Designing a minibinder against actin-related protein 2/3 complex subunit 3

The target is actin-related protein 2/3 complex subunit 3, from Bilateria.

Target sequence: MRSTEHEDIIDEAIKYFRANIFFRNYDIKHDADRTLIYLTLYITECLRRLQKCQSRVQAQKELAALAISTFPIPGEADFPLNGMFAKPTVSEVEKMKQYLEQLRKECSDRMVDRVIDPETDKPSKWWLCFVRRRFMDKSLLNIGSL

Starting minibinder: MSKDLKEAAEVAEEVAEKLGISRLIVDVDEESGSINIELEPDKDVDEKEAKRVIEELKEMIKELRQ

The predicted pose of the binder on its target:
């Protein structure tokens, strides 16, 4: 159960996504900023998946599936943030994968709650309008194969 | 307050916070349905980037009226 007294990095990423998406550059001052950038890119993927959803139930299913799908990790050629993340050692790879997957799972759950309009049971246009923006000109998944 | 005005104000507040802008005015012409947003940059804000972001925000909100 999440504590309501403390915002975590996932809450911050979601709260400021609609502002951060407008900025072309993002200063990294702390390690938490790297996680925030990762989550902001993931939220963009969430929105692309959500634009096709017709209900909260479908949205929950689709974002849960997205969270456990294959994403590149630091050190892999198709990871978009290799300049910002240290490549994990061989012994660190599995821990890194599990950490990023957990971030995605928790973000997905909260995105459903934030984006799905309870009156219409559909994704809010005030979130979907950002689906074609690319934060920092980067993407976690290769959009060119669509 | 209409739902669209509330949502536009929320996005504008989030942008103002990230830009360090202390003054935000959001208003709607109830007859035309136009939503107008005024953000006044603080003297410590990068005015060029702030102006660009504000204009993009205004364009987005205008498109959502459709």

All structures here are computer predictions, and each effect is calculated from the modelled interface rather than measured.

1. The first variant changes V to D at position 11, A to V at 12 and K to R at 18, and computed binding goes up. All lie in the binder's first helix. V11 only rested against target R18, whereas D11 adds a salt bridge to it and a hydrogen bond to target W126. Binder R18 keeps the lysine's contact with target F23 and trades those with Y16 and A19 for a hydrogen bond to N20. Position 12 has no steady contact. The new polar pairings plausibly outweigh the salt bridges lost at binder K3 and D4, though no change is tested alone. All three carry forward.

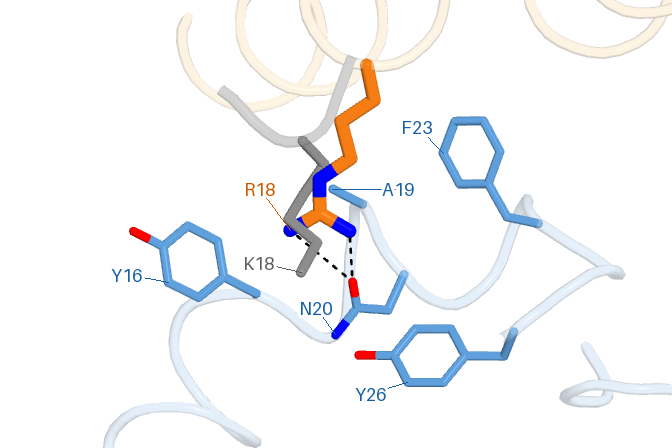
K to R at binder position 18, with the old side chain in gray, the new one in orange, and target Y16, A19, N20, F23 and Y26 in blue. The close-ups each come from a single predicted structure, whose polar contacts are dashed; the description keeps to bonds found in a majority of the models.

2. K to R at position 6, E to M at 14 and E to L at 56 leave computed binding about level. Position 6 stays clear of the target, and M14 lies against target Y16 and A19 just as the glutamate did. In the second helix, L56 gives up a salt bridge to target R133 but still touches it and picks up F22, so hydrophobic contact may compensate for the lost charge pair. The best design so far stands.

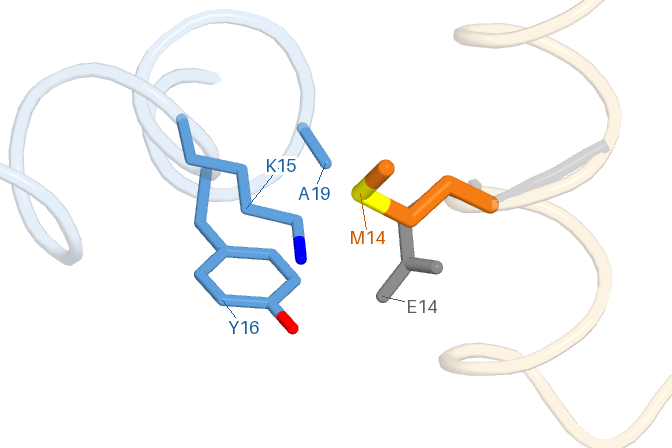
E to M at position 14, beside target K15, Y16 and A19.

3. With D to E at position 11, E to D at 49 and M to R at 60, the predicted effect is strongly negative. The binder no longer has a reliable placement, so only the old contacts can guide us. M60 sat among target F22, W126, C129, F130 and R133, a largely hydrophobic site that probably suits arginine poorly. A longer acid at 11 could also upset the pairing with target R18, while E49 had only grazed F23. The variant is dropped.

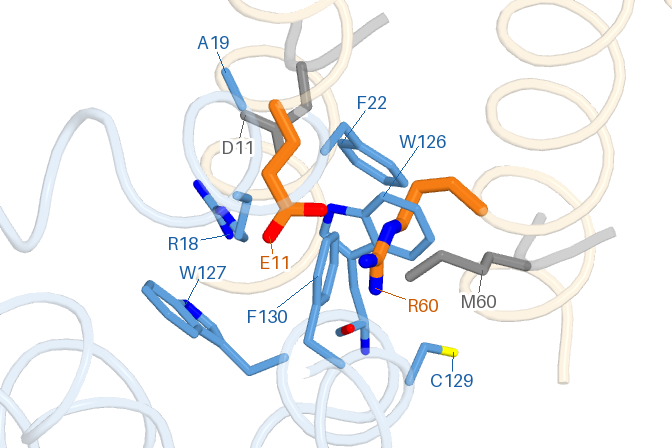
M to R at position 60 and D to E at 11, laid onto the earlier design's pose, with target R18, A19, F22, W126, W127, C129 and F130.

4. Changing K to R at position 3 and R to L at 65 is predicted to improve binding. R3 just brushes target D117 and P118, where the lysine had no steady contact, and position 65 engages the target in neither form. Binder E14 also slips off target A19. These small shifts do not really explain the gain, but both changes join the best design so far.

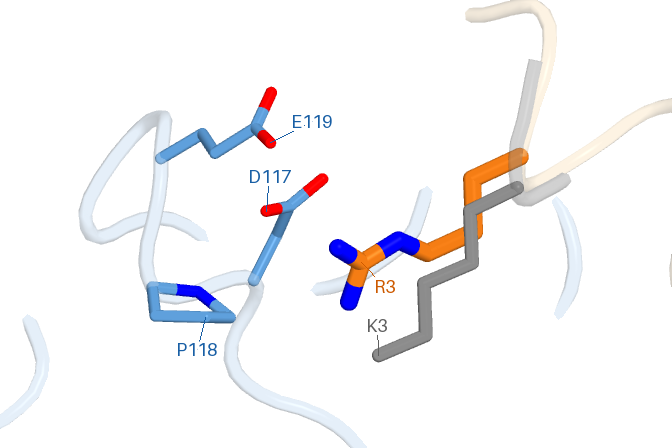
K to R at position 3, near target D117, P118 and E119.

5. E to F at position 49 and R to Y at 52 are together predicted to be harmless, with no clear benefit. F49 settles against target F23, which the glutamate hardly reached. Y52 removes a positive charge from beside target R24 and lightly touches R133. Both look chemically reasonable, but binder V15 loses F23 and D4 loses its packing against K125, which may offset them. Neither change is kept.

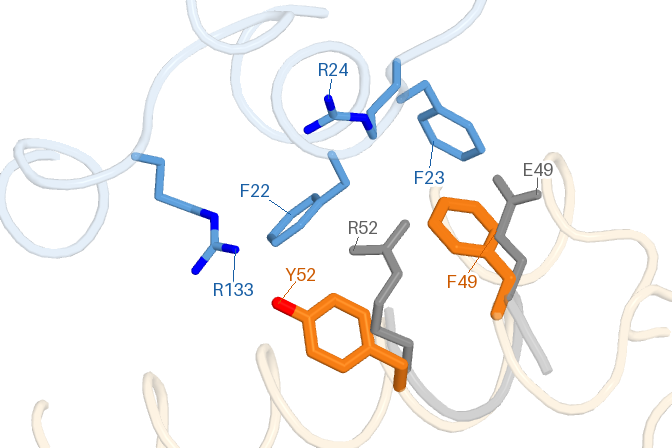
R to Y at position 52 and E to F at 49, with target F22, F23, R24 and R133.

6. Computed binding falls sharply with R to K at position 18 and I to L at 54. No trustworthy complex emerges. Lysine may not hold the arginine's hydrogen bond to target N20, yet the starting design docked with lysine here, so that is an incomplete explanation. I54 has no steady target contact, and replacing it might disturb the binder's own packing. Both are discarded.

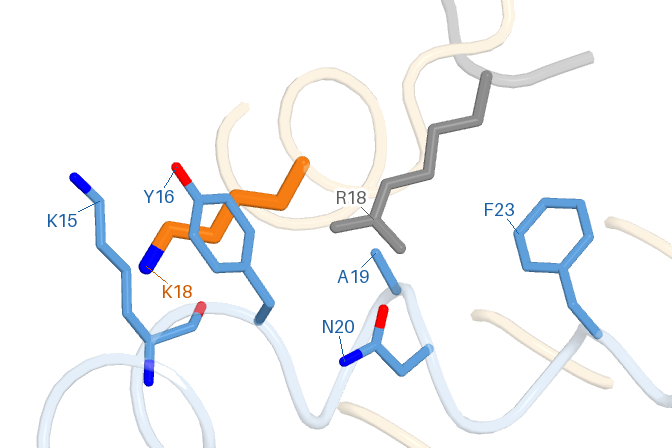
R to K at position 18, laid onto the earlier design's pose, with target K15, Y16, A19, N20 and F23.

7. A variant with D to V at position 4, V to W at 15 and V to M at 53 is predicted to be very harmful. Its position on the target is uncertain. D4 made hydrogen bonds to target S124 and the K125 backbone, which a valine side chain cannot supply. V15 fitted against target A19, F22 and F23, and V53 against F22, so larger residues may crowd this patch. The best design so far is unchanged.

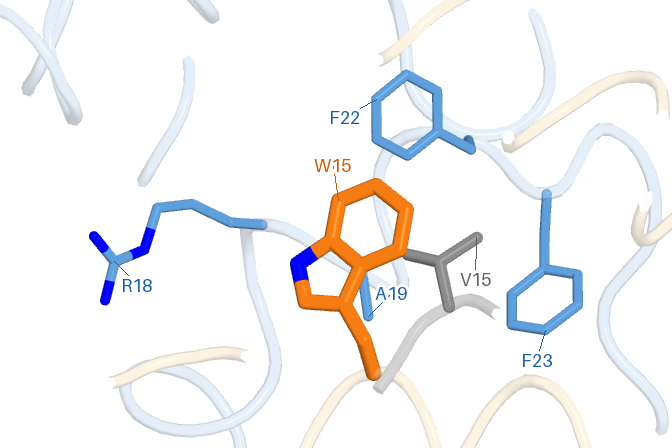
V to W at position 15, with target R18, A19, F22 and F23.

8. For A to I at position 8 with R to V at 18, the predicted effect is large and negative, and the model finds no convincing way to dock the binder. A8 lay directly against target W126, where a branched side chain may not fit. Valine at 18 is short and cannot donate the hydrogen bond to target N20. Either could be responsible, and neither is retained.

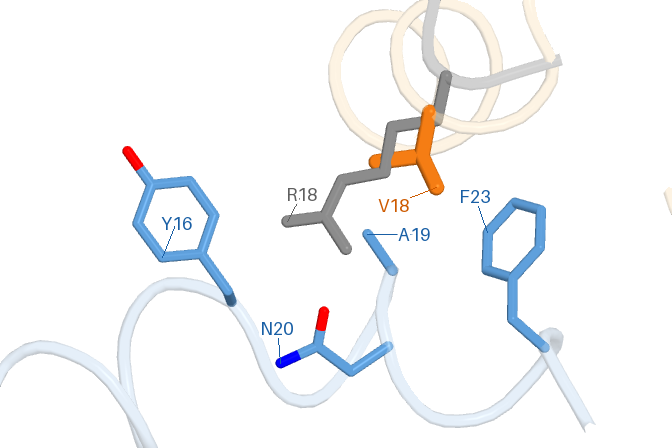
R to V at position 18, laid onto the earlier design's pose, with target Y16, A19, N20 and F23.

9. L to I at position 19 and L to R at 64 are predicted to impair binding severely. There is no dependable structure to inspect. Binder L19 touched target F23, and isoleucine moves the branch closer to the backbone. L64 rested on target K125 and W126, so arginine would bring positive charge next to a lysine, which seems the likelier difficulty. Both leucines stay.

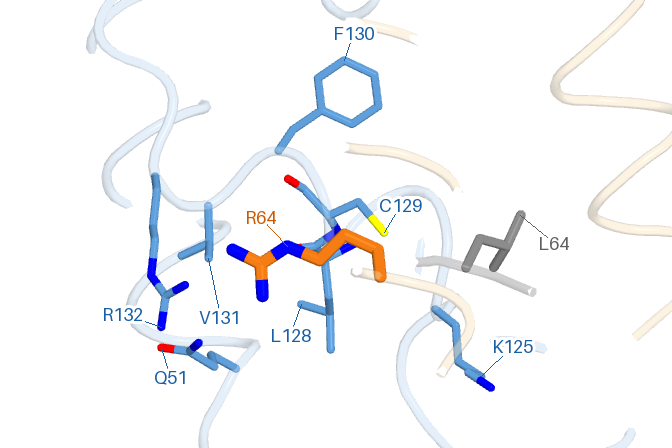
L to R at position 64, laid onto the earlier design's pose, with target Q51, K125, L128, C129, F130, V131 and R132.

10. With R to Y at position 3, R to D at 52 and M to Y at 60, computed binding drops steeply. The docking is again unresolved. R3 was peripheral, and an acid at 52 should in principle suit nearby target R24. That points tentatively to position 60, where a rigid ring may not follow methionine's path among target F22, W126, C129 and F130. The variant is set aside.

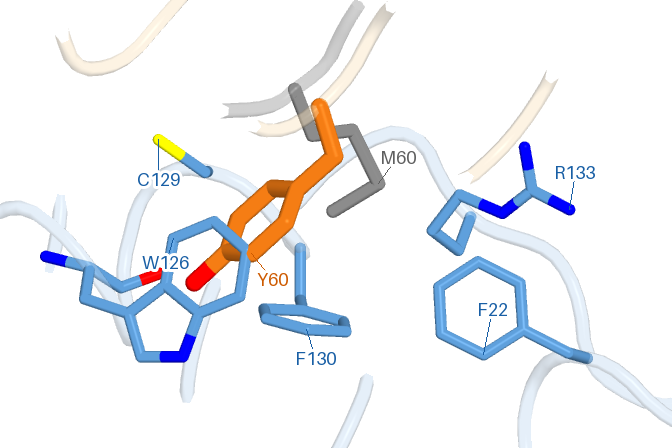
M to Y at position 60, laid onto the earlier design's pose, with target F22, W126, C129, F130 and R133.

11. V to I at position 26 together with E to F at 49 is predicted to be helpful. F49 again turns a glancing contact with target F23 into ring-against-ring packing. Position 26, in the binder's first strand, has no steady target contact before or after. The aromatic contact is an attractive explanation, but F49 brought no net gain in variant 5, so its companion change seems to matter too. This becomes the best design so far.

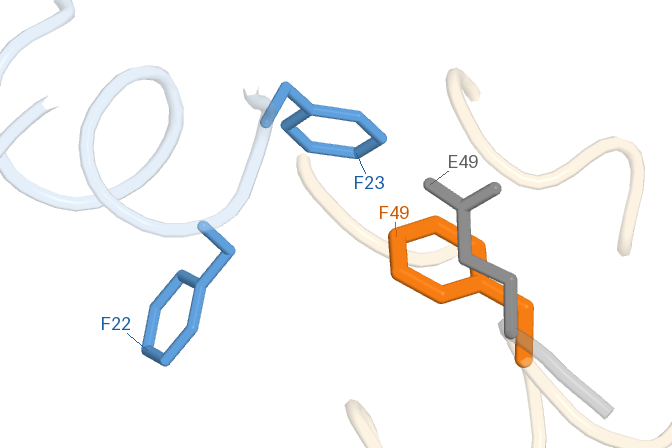
E to F at position 49, next to target F22 and F23.

12. Combining R to V at position 18 with E to K at 56 has a strongly negative predicted effect. The binder cannot be placed with confidence. As in variant 8, valine removes the group that bonded to target N20, and K56 would replace a salt bridge to target R133 with like charges. Leucine was tolerated at 56, so any cost there may come from repulsion more than from the missing bridge. Neither change goes forward.

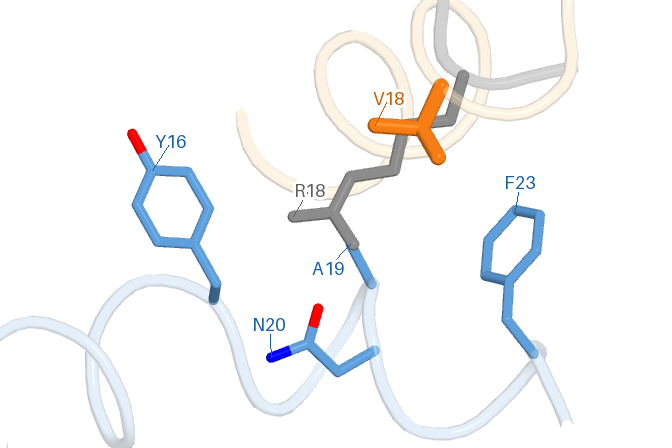
R to V at position 18, laid onto the earlier design's pose, with target Y16, A19, N20 and F23.

13. Computed binding goes down with R to N at position 18 and F to A at 49. N18 still touches target F23 but makes no hydrogen bond to N20, and A49 no longer reaches the target. Binder V15 and L19 also come off F23, and L57 off W126. Shortening both side chains appears to loosen the cluster around F23, so R18 and F49 remain in the binder.

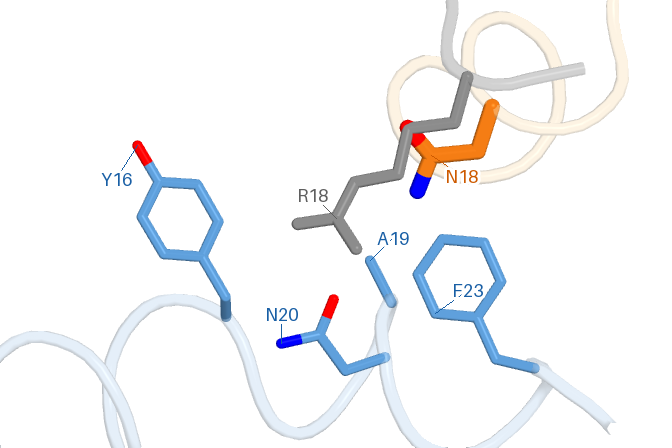
R to N at position 18, with target Y16, A19, N20 and F23.

14. D to N at position 11, R to Y at 18 and M to F at 60 are predicted to be highly harmful, leaving no credible docked structure. Asparagine lacks the charge for the salt bridge to target R18. Tyrosine may not reproduce the binder arginine's bond to target N20, and phenylalanine puts another ring in methionine's place beside W126. The separate costs cannot be read out, and the variant is rejected.

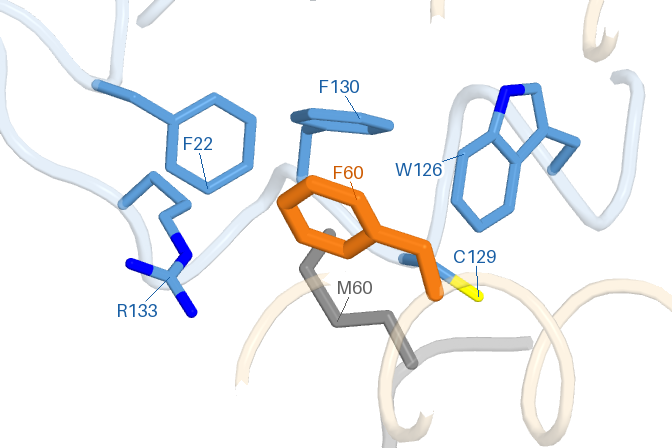
M to F at position 60, laid onto the earlier design's pose, with target F22, W126, C129, F130 and R133.

15. This variant changes D to F at position 11, S to G at 32 and I to L at 61, and is predicted to impair binding. F11 spreads over target R18, F22, W126 and F130 but gives up the aspartate's salt bridge and hydrogen bond. Binder D4 leaves target S124 and the K125 backbone for the side chain of K125 and for W126, while R3 pairs with E119. L61 keeps the contact with W126, and loop position 32 stays off the target. Broader packing at 11 may be a poor exchange for the polar pairing. The variant is not adopted.

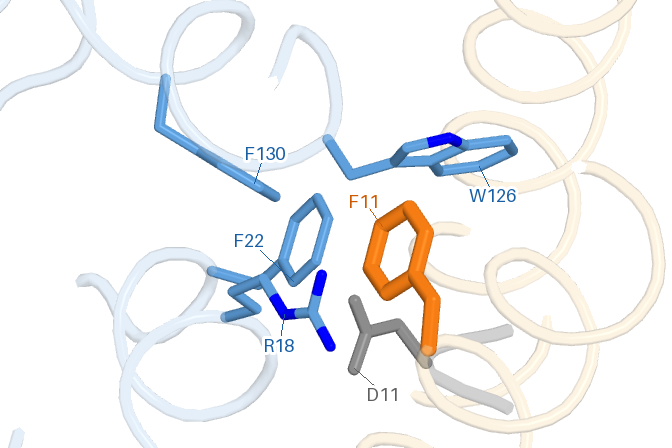
D to F at position 11, among target R18, F22, W126 and F130.

16. M to P at position 1, I to V at 35 and D to P at 42 have a roughly neutral predicted effect. Positions 1 and 42 are in loops and 35 is in the second strand, and none holds a steady contact with the target in either version. Loops often accommodate proline, which may explain the tolerance. The best design so far stays as it is.

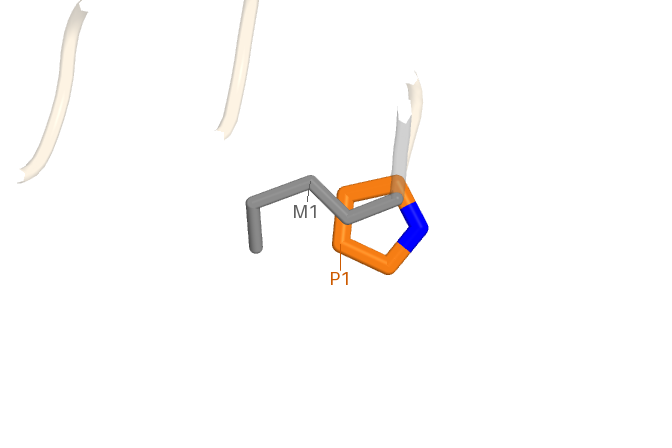
M to P at position 1, with no target residue close enough to draw.

17. The combination of D to E at position 4, E to Q at 14 and L to Q at 64 sends computed binding far down. E4 keeps the hydrogen bonds to target S124 and the K125 backbone, but its charge now lies close to target D117. Q64 abandons target K125 and W126 for C129, and Q14 keeps Y16 but loses A19. Binder E7 also loses a salt bridge to target R114. Repulsion at 4 and weaker hydrophobic cover at 64 are both plausible causes. None of the changes is kept.

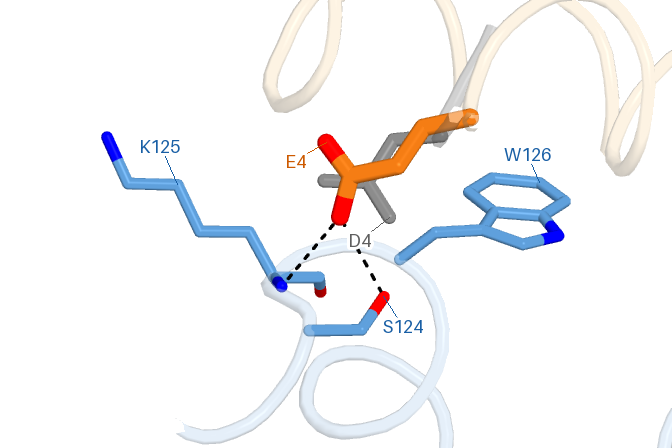
D to E at position 4, with target S124, K125 and W126.

18. Changing E to R at position 13, D to G at 44 and K to R at 51 has a positive predicted effect. These positions, in the first helix, a loop and the second helix, have no steady target contact before or after, so the interface does not account for the result. An effect on the binder's fold or overall charge is possible. All three enter the best design so far.

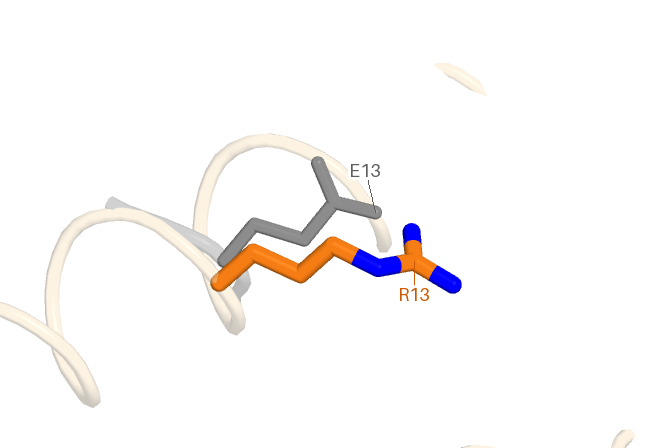
E to R at position 13, with no target residue near enough to show.

19. D to Y at position 4, A to I at 8 and V to W at 15 are predicted to impair binding greatly. Y4 and I8 both touch target W126, but the hydrogen bonds from position 4 to S124 and K125 are gone. W15 retains only target A19, losing F22 and F23. Binder R18 also leaves F23, and L57 leaves W126. The added bulk seems to prop the binder away from these rings, and new salt bridges from R3 to target D117 and E119 do not rescue it. The variant is dropped.

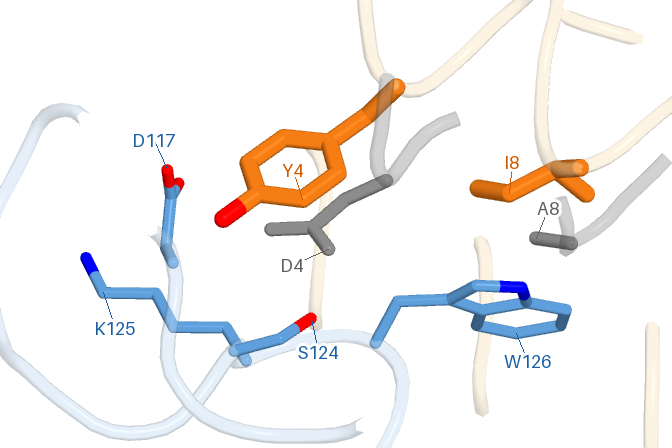
D to Y at position 4 and A to I at 8, with target D117, S124, K125 and W126.

The best design overall is variant 18, which accumulates the changes from variants 1, 4, 11 and 18. Its computed binding is far above that of the starting design, and its interface is predicted with confidence.

Final minibinder: MSRDLKEAAEDVREVAERLGISRLIIDVDEESGSINIELEPDKGVDEKFARRVIEELKEMIKELLQ

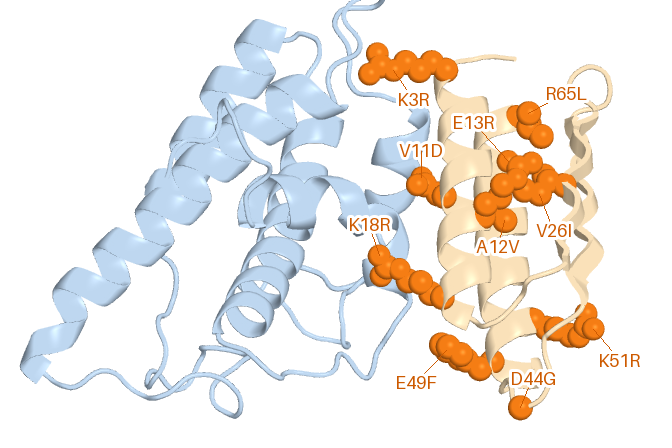
The whole final complex, with the target in pale blue, the binder in pale orange, and side chains that differ from the start as orange spheres.

The predictions favor two helices that cover the target's F22, F23 and W126 with closely fitting hydrophobic side chains. Binder A8, L57, M60, I61 and L64 surround W126, while V15, L19, F49 and V53 cover the F22 and F23 patch. Small residues appear to suit positions 8 and 15, flexible methionine position 60, and leucine position 64, with room for an aromatic ring at 49.

Around this core, the models favor specific polar partners. Aspartate at binder position 4 bonds to target S124 and the K125 backbone. Aspartate at 11 pairs with target R18, as does binder E7, and also bonds to W126. Arginine at binder position 18 reaches target N20 while resting on F23. Positions 14 and 56 look more permissive, accepting either glutamate or the hydrophobic replacements tried.

The predictions argue against extra bulk at 4, 8 and 15, rings or charge at 60, polar residues at 64, positive charge at 56, and replacing the binder's D11 or R18. Because every variant carries several changes, these preferences are inferred from combinations, and some of the computed gain comes from positions with no steady contact with the target.